# Shaping an antibody Fv against a Burkholderiales ferredoxin

The target was a ferredoxin from Burkholderiales, or possibly one domain of it.

Target sequence: MYVILTSKPGQFRTEPVEGLRPLESFDYLFFGRCKARFVIAELEAECKVPVIDETPPEVVNHVPTKFLEKFETVALAREALRQLVREGDADVALVRT

Starting Fv: VH: EVKLHQSGAELVNPGASVKISCKAPGYSLSINFIEWVKQRPGHGLEWIGEIFPQYGYTNYNEKFKDKATFTADTSSNTAYMQLSSLTSDDSAVYYCAKKDGGYWGQGTTVTVSS VL: DIELTQSPSSMYASLGERVTITCKASQDIKKWLNWFQQKPGKSPKTLIYHATKLLDGVPSRFSGSGSGQDYSLIISSLEFEDMGIYYCLQDDTLPYTFGGGTKLELK

A model of the two together, with the target as the first chain:
């Protein structure tokens, strides 16, 4: 099973955690501005994702992986990310990193 | 054309609460901010705030911080807004939206009886 | 909060006329300005994002321009279906804010 981990610069970030194996990462660019970073990860064991609120005071929320949307394949997770990009729009991009 | 589906109209008593739902058939809500917007007749549009459903991360307009509460259920692909301590000023049409994608809900009319 | 001032607040126009609606921000919003159309009893419809980009399915008679603090929505040749209220929205800085709207009526 696979999950998508999201960070939005200036708002919140996720940090590495045991139980999730990162596979692919992407920057979501909107007119050259990075609005999000996504990581497709394999769920190796149920765990809690540390999600840090980047506004002061920085609060850490521990989000159980059992509540995250699950994908049966990496391809399905990529398709969910691809839906963020409008067809034929050159100013909005999902760039693999 | 409307790709977000909201719950139906509400007629409620002053002091009560109401919970509006917003579903996104064919889109994963979990990785998208969902915006909430208020429209009263003659008062234009007001941004209430937003939720990132994957993490329950919220940004509230300070004006609505004590009025609105956002939640989401990613397993049902549904976002919610609860309005509390209702008064006549809360009578309005409420929209959910994904504005970057141009998707708006059809609106939910809330009427607070006198 | 960033204030958006739309002008005019209302106007009458004839079919085929060129219509210009303006939105002035209280500070530089770096082209993070969106335009919406709302017809009576309907939800808003996004026309333009990032000041100049038409959404798919929006008629080409609509265009947007501007940068910094000054933005415009232009309808090159007014059609009957274009009647309604037009709003601008800035999404540069939280809290996001709307303009007061421009009501467009057939002369």
């Amino acid at each position: 099973m696979y999950v998508i981990l999201t960070s939005k610069p200036g708002q919140f970030r996720t940090e590495p955690v045991e139980g999730l194996r990162p596979l692919e990462s992407f920057d979501y660019l909107f007119f050259g501005r990075c609005k999000a970073r996504f990581v497709i990860a394999e769920l190796e064991a149920e765990c809690k994702v540390p999600v840090i609120d980047e506004t002061p005071p920085e609060v850490v929320n521990h989000v159980p992986t059992k509540f995250l949307e699950k994908f049966e394949t990496v391809a399905l997770a990529r398709e969910a990310l691809r839906q963020l990009v409008r067809e034929g729009d050159a100013d909005v991009a999902l760039v693999r990193t | 054309e409307v790709k977000l589906h909201q719950s139906g109209a509400e007629l409620v008593n002053p002091g009560a609460s109401v919970k509006i739902s917003c579903k996104a058939p064919g889109y994963s809500l979990s990785i998208n901010f969902i915006e909430w917007v208020k429209q009263r007749p003659g008062h234009g549009l007001e941004w209430i705030g937003e939720i990132f459903p994957q993490y329950g991360y919220t940004n509230y307009n300070e004006k609505f911080k004590d009025k609105a509460t956002f939640t989401a259920d990613t397993s049902s692909n549904t976002a919610y807004m609860q309005l509390s301590s209702l008064t006549s000023d809360d009578s309005a049409v409420y929209y959910c939206a994904k504005k970057d994608g141009g998707y708006w809900g059809q609106g939910t009319t809330v009427t607070v009886s006198s | 909060d960033i204030e958006l001032t739309q002008s005019p607040s209302s106007m009458y126009a004839s079919l085929g006329e060129r219509v210009t609606i303006t939105c002035k921000a209280s500070q530089d919003i770096k082209k993070w300005l969106n335009w919406f159309q709302q017809k009576p009893g309907k939800s808003p419809k996004t026309l333009i994002y990032h000041a100049t980009k038409l959404l798919d399915g929006v008629p080409s008679r609509f265009s947007g321009s501007g940068s910094g603090q000054d933005y415009s929505l232009i309808i090159s040749s007014l059609e009957f279906e274009d009647m309604g209220i037009y709003y601008c929205l800035q999404d540069d800085t939280l809290p996001y804010t709307f303009g007061g709207g421009t009501k467009l009526e057939l002369k």

The site spanned a strand surface around target Thr6, Phe12 and Val51, a flanking region including Glu69, Gln83 and Leu84, and a patch where Phe30 and Phe31 lay among charged residues. Numbering runs sequentially along each chain and follows no antibody scheme. All structures and binding changes were computed, with nothing measured in the lab.

## The aromatic patch and the strand surface

For light-chain Trp32 to Phe, the takeaway was that predicted binding improved over the start. In CDR-L1, the tryptophan had rested against target Phe30 and Arg33, whereas the phenylalanine kept only Phe30 in this model. The smaller ring may have fitted more comfortably, but the contacts did not explain the gain. This variant became the running best.

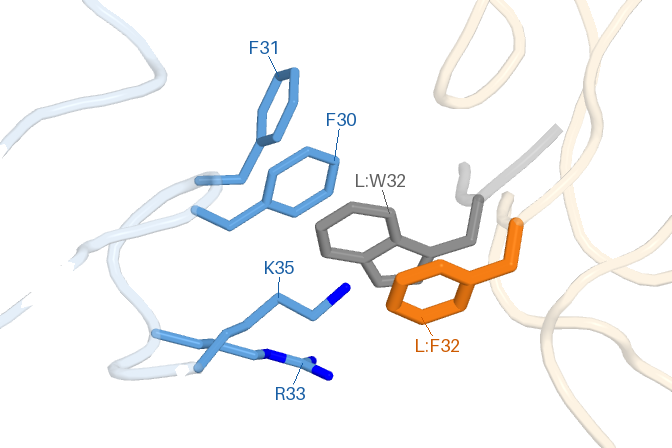
Light-chain Trp32 (gray) to Phe (orange), with target Phe30, Phe31, Arg33 and Lys35 in blue. The close-ups each come from a single predicted structure, whose polar contacts are dashed; the description keeps to bonds found in a majority of the models.

Owing to heavy-chain Phe33 to Ile, heavy-chain Tyr55 to Ile and light-chain Asp56 to Phe, the modelled complex weakened sharply, and the variant was dropped. It could not be docked reliably, leaving only the old contacts as clues. Heavy-chain Tyr55, in CDR-H2, had hydrogen-bonded to the target's Thr6 backbone while lying against Phe12, Thr14, Val51, Val63 and Leu68, a combination isoleucine could hardly reproduce. Also at stake were heavy-chain Phe33's contacts with the strands and light-chain Asp56's salt bridge to target Arg86.

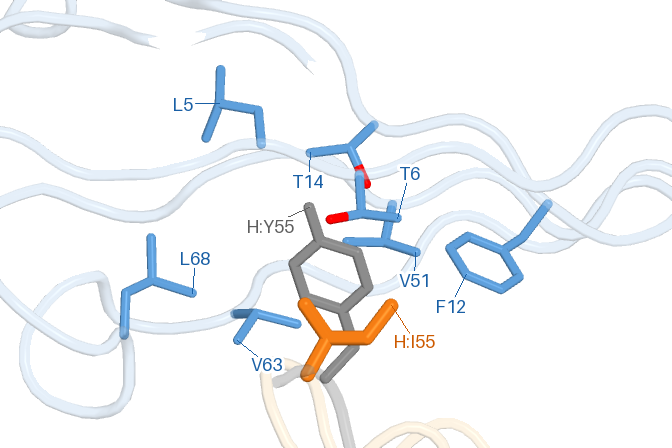
Heavy-chain Tyr55 to Ile, with target Thr6, Phe12, Val51 and Val63.

For heavy-chain Asn32 to His, heavy-chain Phe33 to Met and light-chain Lys53 to Arg, the model expected binding to rise, and all three were carried forward. In CDR-H1, the asparagine had only grazed target Leu84; histidine settled against it and hydrogen-bonded to Gln83. The methionine kept target Lys8 but gave up Gln11 and Phe12. In CDR-L2, arginine's broad charged group bridged both target Asp89 and Asp91, where lysine had reached only Asp91. The heavy-chain Ser30 backbone also gained bonds to target Thr6 and Glu69, though no single replacement could be credited.

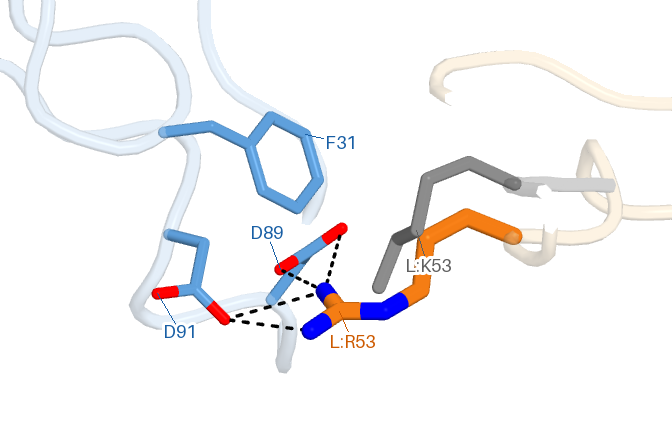
Light-chain Lys53 to Arg, with target Phe31, Asp89 and Asp91.

## Heavy-chain loops around target Thr6 and Glu69

With heavy-chain Ser28 to Asp, Gln54 to Lys and Asp100 to Leu, the variant's predicted affinity decreased greatly. No dependable complex emerged, and the running best stood. The serine had hydrogen-bonded to target Glu69, so aspartate probably brought like charges together. The other replacements removed a glutamine bonded to the target backbone at Ile4 and Glu69, and the CDR-H3 salt bridge to target Lys35.

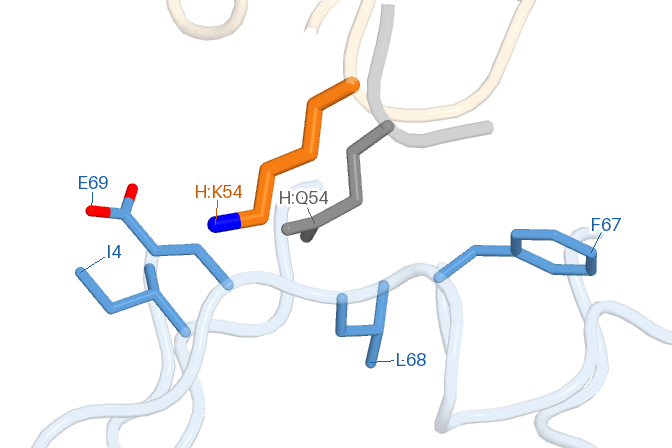
Heavy-chain Gln54 to Lys, with target Ile4, Phe67, Leu68 and Glu69.

The verdict on heavy-chain Ser30 to Phe, Ile31 to Asp and Tyr55 to Gly was that predicted binding deteriorated severely. The variant's placement was uncertain, and it was set aside. The isoleucine had sat among target Ile4, Phe38, Leu81 and Leu84, hydrophobic surroundings where burying a carboxylate should be costly. Phenylalanine also lacked the serine hydroxyl that had bonded to target Glu69, and glycine left nothing to cover the strands.

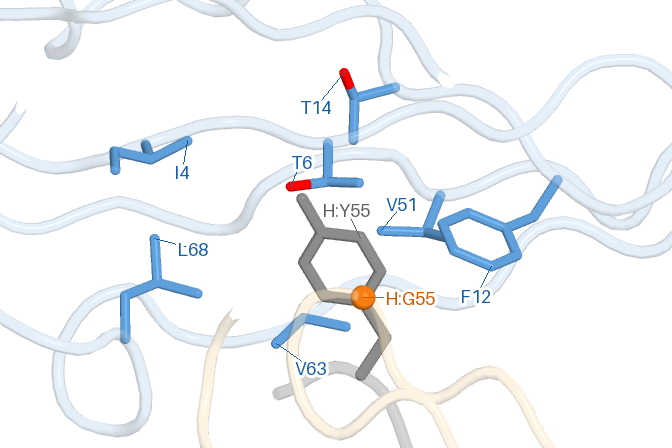
Heavy-chain Tyr55 to Gly, laid onto the earlier design's pose, with target Thr6, Phe12, Val51 and Val63.

As a result of heavy-chain Ile31 to Phe, heavy-chain Asn59 to Asp and light-chain Tyr49 to Phe, the computed complex became much weaker, so none was kept. The new heavy-chain ring retained target Ile4 and Phe38 but exchanged Leu81 and Leu84 for Phe71. Its neighbours, heavy-chain Ser30 and His32, lost hydrogen bonds, suggesting that the bulk had displaced the loop. The aspartate lost asparagine's bond to target Gln11, while the light-chain framework ring traded target Phe31 for Asp89.

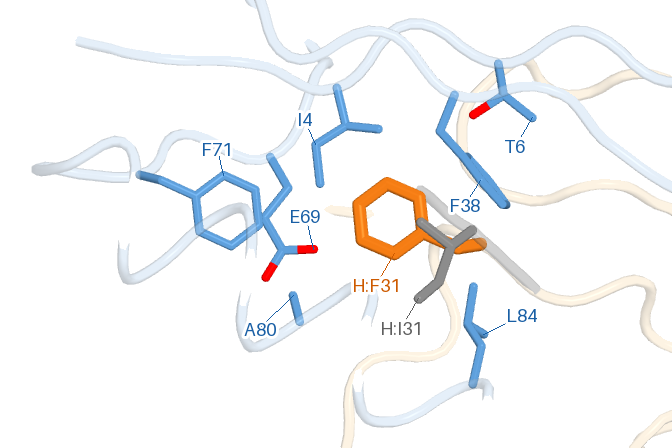
Heavy-chain Ile31 to Phe, with target Ile4, Phe38, Phe71 and Leu84.

For heavy-chain Phe52 to Tyr, heavy-chain Tyr55 to Val and light-chain Leu55 to Arg, binding was expected to fall steeply, leaving the running best unchanged. The new tyrosine kept the phenylalanine's contacts and added a hydrogen bond to target Thr6. Valine, however, reached only target Phe12 and Val51 and could not bond to the Thr6 backbone, which plausibly outweighed that addition. The arginine found no stable partner where leucine had brushed target Arg86.

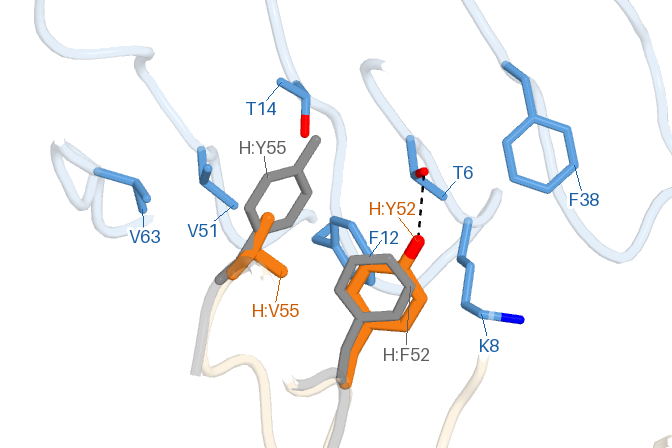
Heavy-chain Tyr55 to Val and Phe52 to Tyr, with target Thr6, Lys8, Phe12 and Val51.

The variant carrying heavy-chain Gln54 to Arg, heavy-chain Gly101 to Leu and light-chain Phe32 to Tyr had far lower predicted affinity and was discarded. Without a trustworthy complex, the cause stayed open. A long, charged arginine may have been unable to mimic glutamine's bonds to the target backbone. The leucine also added bulk near target Arg86, and the tyrosine added a hydroxyl near target Phe30 and Arg33.

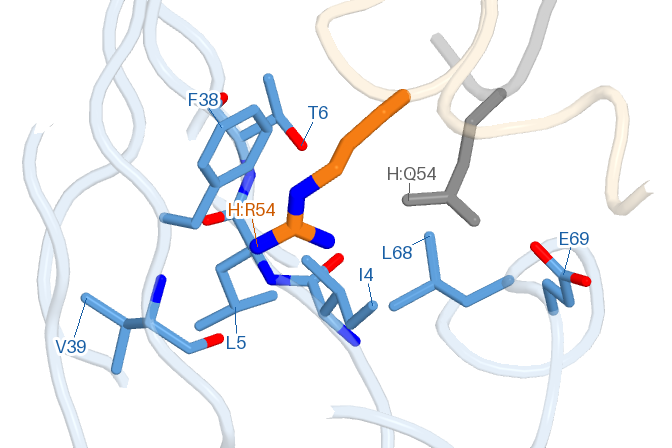
Heavy-chain Gln54 to Arg, laid onto the earlier design's pose, with target Ile4, Thr6, Leu68 and Glu69.

For heavy-chain Ser28 to Thr, heavy-chain Phe52 to Ile and light-chain Tyr49 to Val, the upshot was that predicted binding deteriorated, and the running best remained. Threonine gave up the bond to target Glu69, instead touching Ala80 and bonding through its backbone to Gln83. Isoleucine lost the contact with target Thr6, and valine that with target Phe31. Both branched side chains probably covered less surface than the rings they replaced.

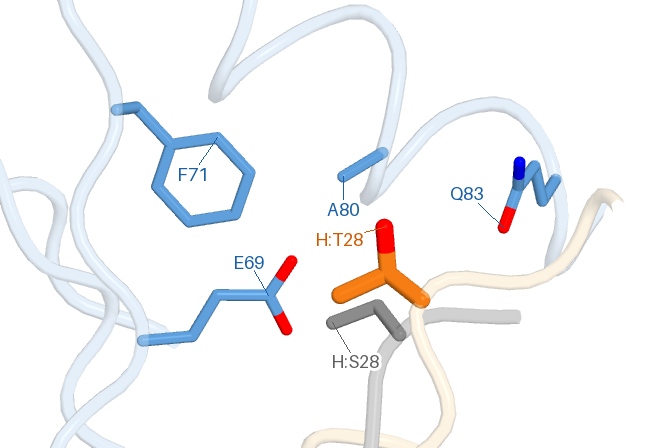
Heavy-chain Ser28 to Thr, with target Glu69, Phe71, Ala80 and Gln83.

## CDR-H2, CDR-H3 and the adjoining light chain

Owing to heavy-chain Gln54 to Arg, heavy-chain Gly102 to Ile and light-chain Arg53 to Lys, the complex was predicted to weaken drastically. The variant found no convincing orientation and was dropped. The glycine had made no lasting contact, so suspicion fell on losing glutamine's backbone bonds and arginine's reach to target Asp89, though neither was tested alone.

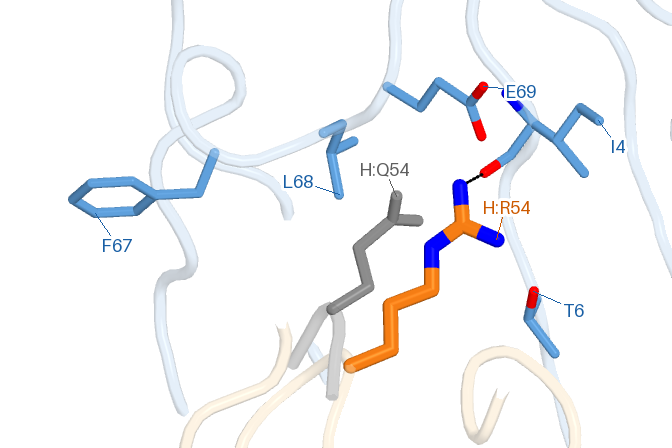
Heavy-chain Gln54 to Arg, with target Ile4, Phe67, Leu68 and Glu69.

For heavy-chain Gln54 to Arg, Lys99 to Tyr and Asp100 to Ile, the model expected binding to fall far below the running best, which was retained. Removing the lysine might have eased repulsion from target Lys35, but the aspartate's salt bridge to that residue went too. Like the earlier variants lacking heavy-chain Gln54, this one could not be placed with confidence.

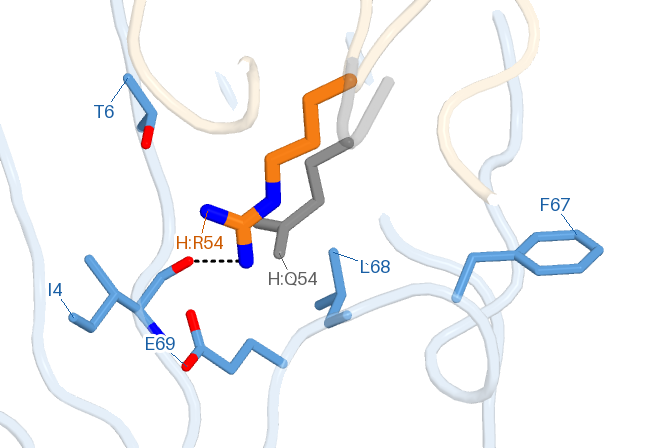
Heavy-chain Gln54 to Arg, with target Ile4, Thr6, Leu68 and Glu69.

With heavy-chain Gly102 to Ile, light-chain Leu55 to Met and light-chain Leu94 to Phe, the variant's predicted affinity increased, making it the running best. In CDR-L3, phenylalanine reached target Gln11, where leucine had had no regular partner. Heavy-chain Glu50 gained a hydrogen bond to the same glutamine, and light-chain His50 met target Phe30. The isoleucine made no persistent contact, and the methionine, like its predecessor, only skimmed target Arg86. The new ring was thus the most visible explanation, though its share was not isolated.

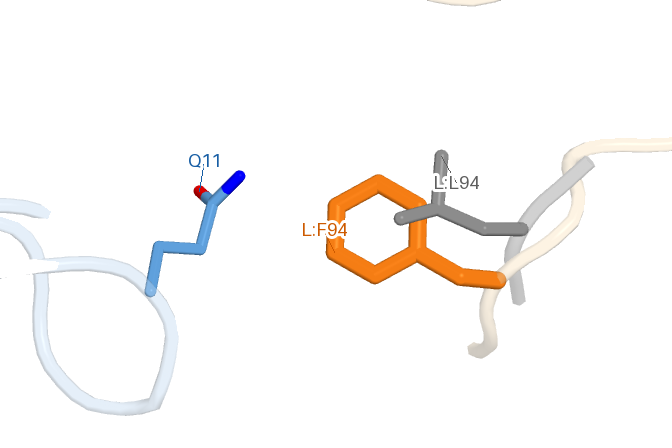
Light-chain Leu94 to Phe, with target Gln11.

## Around target Phe12 and the Glu69 loop

The takeaway for heavy-chain Phe52 to Asp, heavy-chain Tyr57 to Leu and light-chain His50 to Met was that computed binding deteriorated badly. The variant lacked a reliable binding mode and was not kept. Both heavy-chain rings had leaned on target Phe12, and the histidine on target Phe30 and Phe31. Losing these flat surfaces, while putting a charge beside an aromatic target residue, probably undermined both chains' fit.

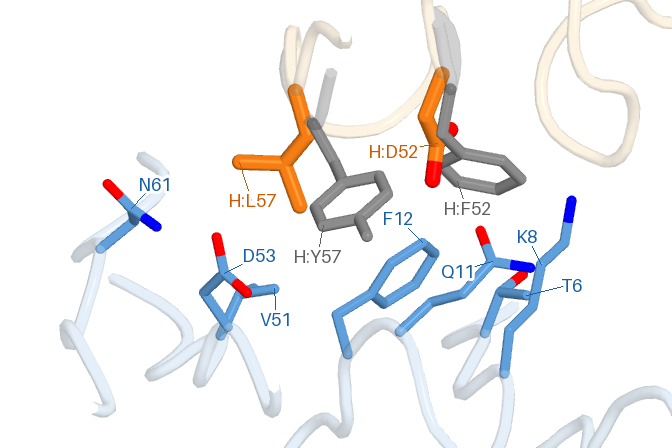
Heavy-chain Tyr57 to Leu and Phe52 to Asp, with target Thr6, Lys8, Gln11 and Phe12.

Following heavy-chain Ser30 to Thr, light-chain Arg53 to Lys and light-chain Asp92 to Asn, the modelled complex weakened, and the running best stood. Threonine still hydrogen-bonded to target Glu69, but the bonds from the serine's backbone to target Thr6 and Glu69 vanished, perhaps because the extra methyl shifted the loop. Asparagine reduced the salt bridge with target Arg33 to a hydrogen bond. Lysine bridged both target Asp89 and Asp91 here, so that pairing did not require arginine.

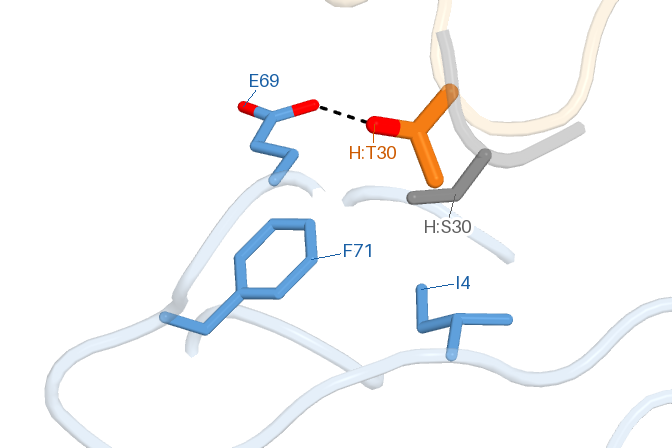
Heavy-chain Ser30 to Thr, with target Ile4, Glu69 and Phe71.

For heavy-chain Phe52 to Arg alone, the model expected binding to fall sharply, and the replacement was rejected. Arginine stayed against target Phe12 but lost Thr6, while the backbones of heavy-chain Leu29 and Ser30 let go of target Glu69. A flexible cation seemed a poor substitute for the ring, with effects that spread into CDR-H1.

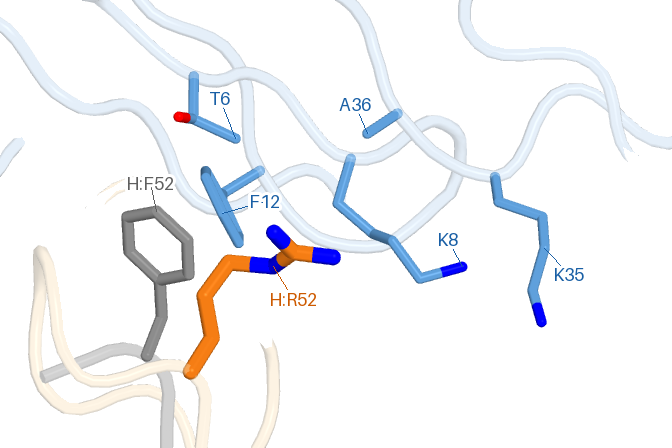
Heavy-chain Phe52 to Arg, with target Thr6, Lys8, Phe12 and Lys35.

With heavy-chain Ser30 to Arg, light-chain Phe32 to Glu and light-chain Tyr49 to Asp, predicted affinity decreased greatly, and the variant was dropped. New salt bridges did form, from the arginine to target Glu69 and from the glutamate to target Arg33 and Lys35. But CDR-H1 lost backbone bonds, and heavy-chain Asp100 lost its own bridge. Two rings also left the aromatic patch, along with tyrosine's hydrogen bonds to target Arg86 and Asp89. Charge pairing apparently could not repay those losses.

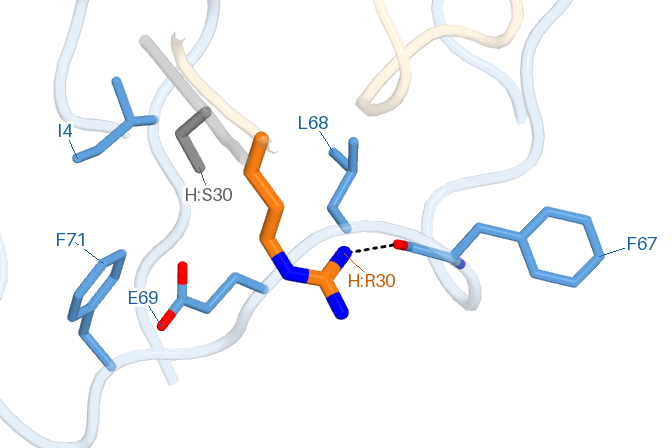
Heavy-chain Ser30 to Arg, with target Ile4, Leu68, Glu69 and Phe71.

## The CDR-H3 edge and the heavy-chain hydrophobic contacts

For heavy-chain Ile102 to Leu, the upshot was that predicted binding held about steady, so isoleucine stayed. Neither side chain engaged the target consistently, which probably explained the indifference.

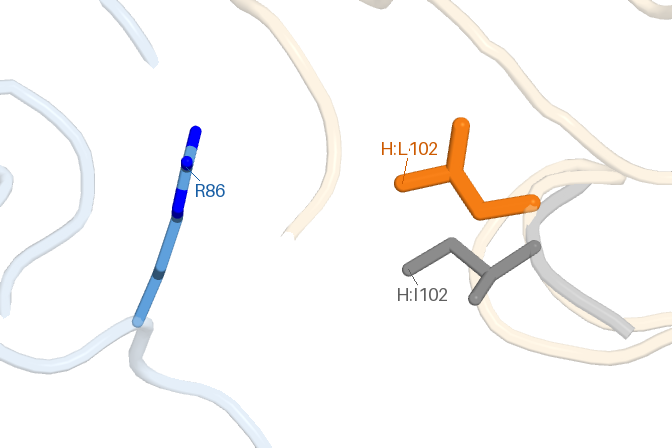
Heavy-chain Ile102 to Leu, with target Arg86.

Owing to heavy-chain Ile31 to Phe, Tyr55 to His and Ile102 to Tyr, the modelled complex weakened severely, and none was adopted. Phenylalanine lost target Phe38, Leu81 and Gln83 and again reached Phe71, as neighbouring backbone bonds disappeared. Histidine kept target Phe12, Val51 and Val63 but lost Thr14, Leu68 and the Thr6 backbone bond, presumably for lack of tyrosine's reach. The new CDR-H3 tyrosine found no firm contact.

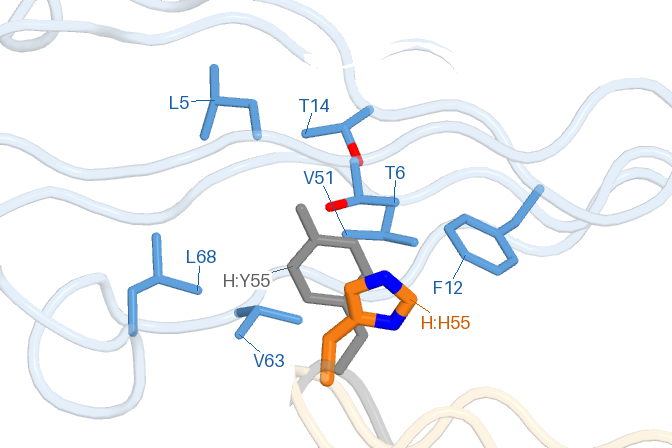
Heavy-chain Tyr55 to His, with target Thr6, Phe12, Thr14, Val51 and Val63.

## The whole interface

The best design overall combined heavy-chain Asn32 to His, Phe33 to Met and Gly102 to Ile with light-chain Trp32 to Phe, Lys53 to Arg, Leu55 to Met and Leu94 to Phe. Its interface was modelled confidently, and it was predicted to bind far better than the start.

Final Fv: VH: EVKLHQSGAELVNPGASVKISCKAPGYSLSIHMIEWVKQRPGHGLEWIGEIFPQYGYTNYNEKFKDKATFTADTSSNTAYMQLSSLTSDDSAVYYCAKKDGIYWGQGTTVTVSS VL: DIELTQSPSSMYASLGERVTITCKASQDIKKFLNWFQQKPGKSPKTLIYHATRLMDGVPSRFSGSGSGQDYSLIISSLEFEDMGIYYCLQDDTFPYTFGGGTKLELK

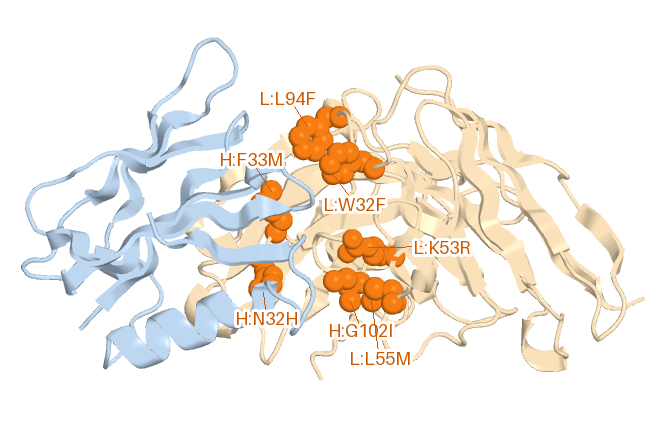
The final complex, with the target pale blue, the binder pale orange and side chains that differ from the start as orange spheres.

Against the target's strands, the predictions favored aromatic residues: heavy-chain Tyr55 for its broad packing and backbone bond, with heavy-chain Phe52 and Tyr57 beside target Phe12. Of these, only Phe52 was tested alone. Around target Glu69 they favored the small heavy-chain Ser28 and Ser30 and the neutral amide of heavy-chain Gln54. Nearby, aliphatic heavy-chain Ile31 suited the hydrophobic cluster, and heavy-chain His32 offered target Gln83 a hydrogen bond.

On the light chain, the favored design placed rings at 32, 49 and 50 against the target's aromatic patch and another at 94 against target Gln11. It matched light-chain Arg53 with target Asp89 and Asp91, light-chain Asp92 with target Arg33, and heavy-chain Asp100 with target Lys35.

Although most replacements came in groups, the predictions argued against shrinking heavy-chain Tyr55, enlarging heavy-chain Ser30 or Ile31, putting a charge at heavy-chain 52 or a positive one at heavy-chain 54, and trading aromatic packing and backbone hydrogen bonds for extra salt bridges.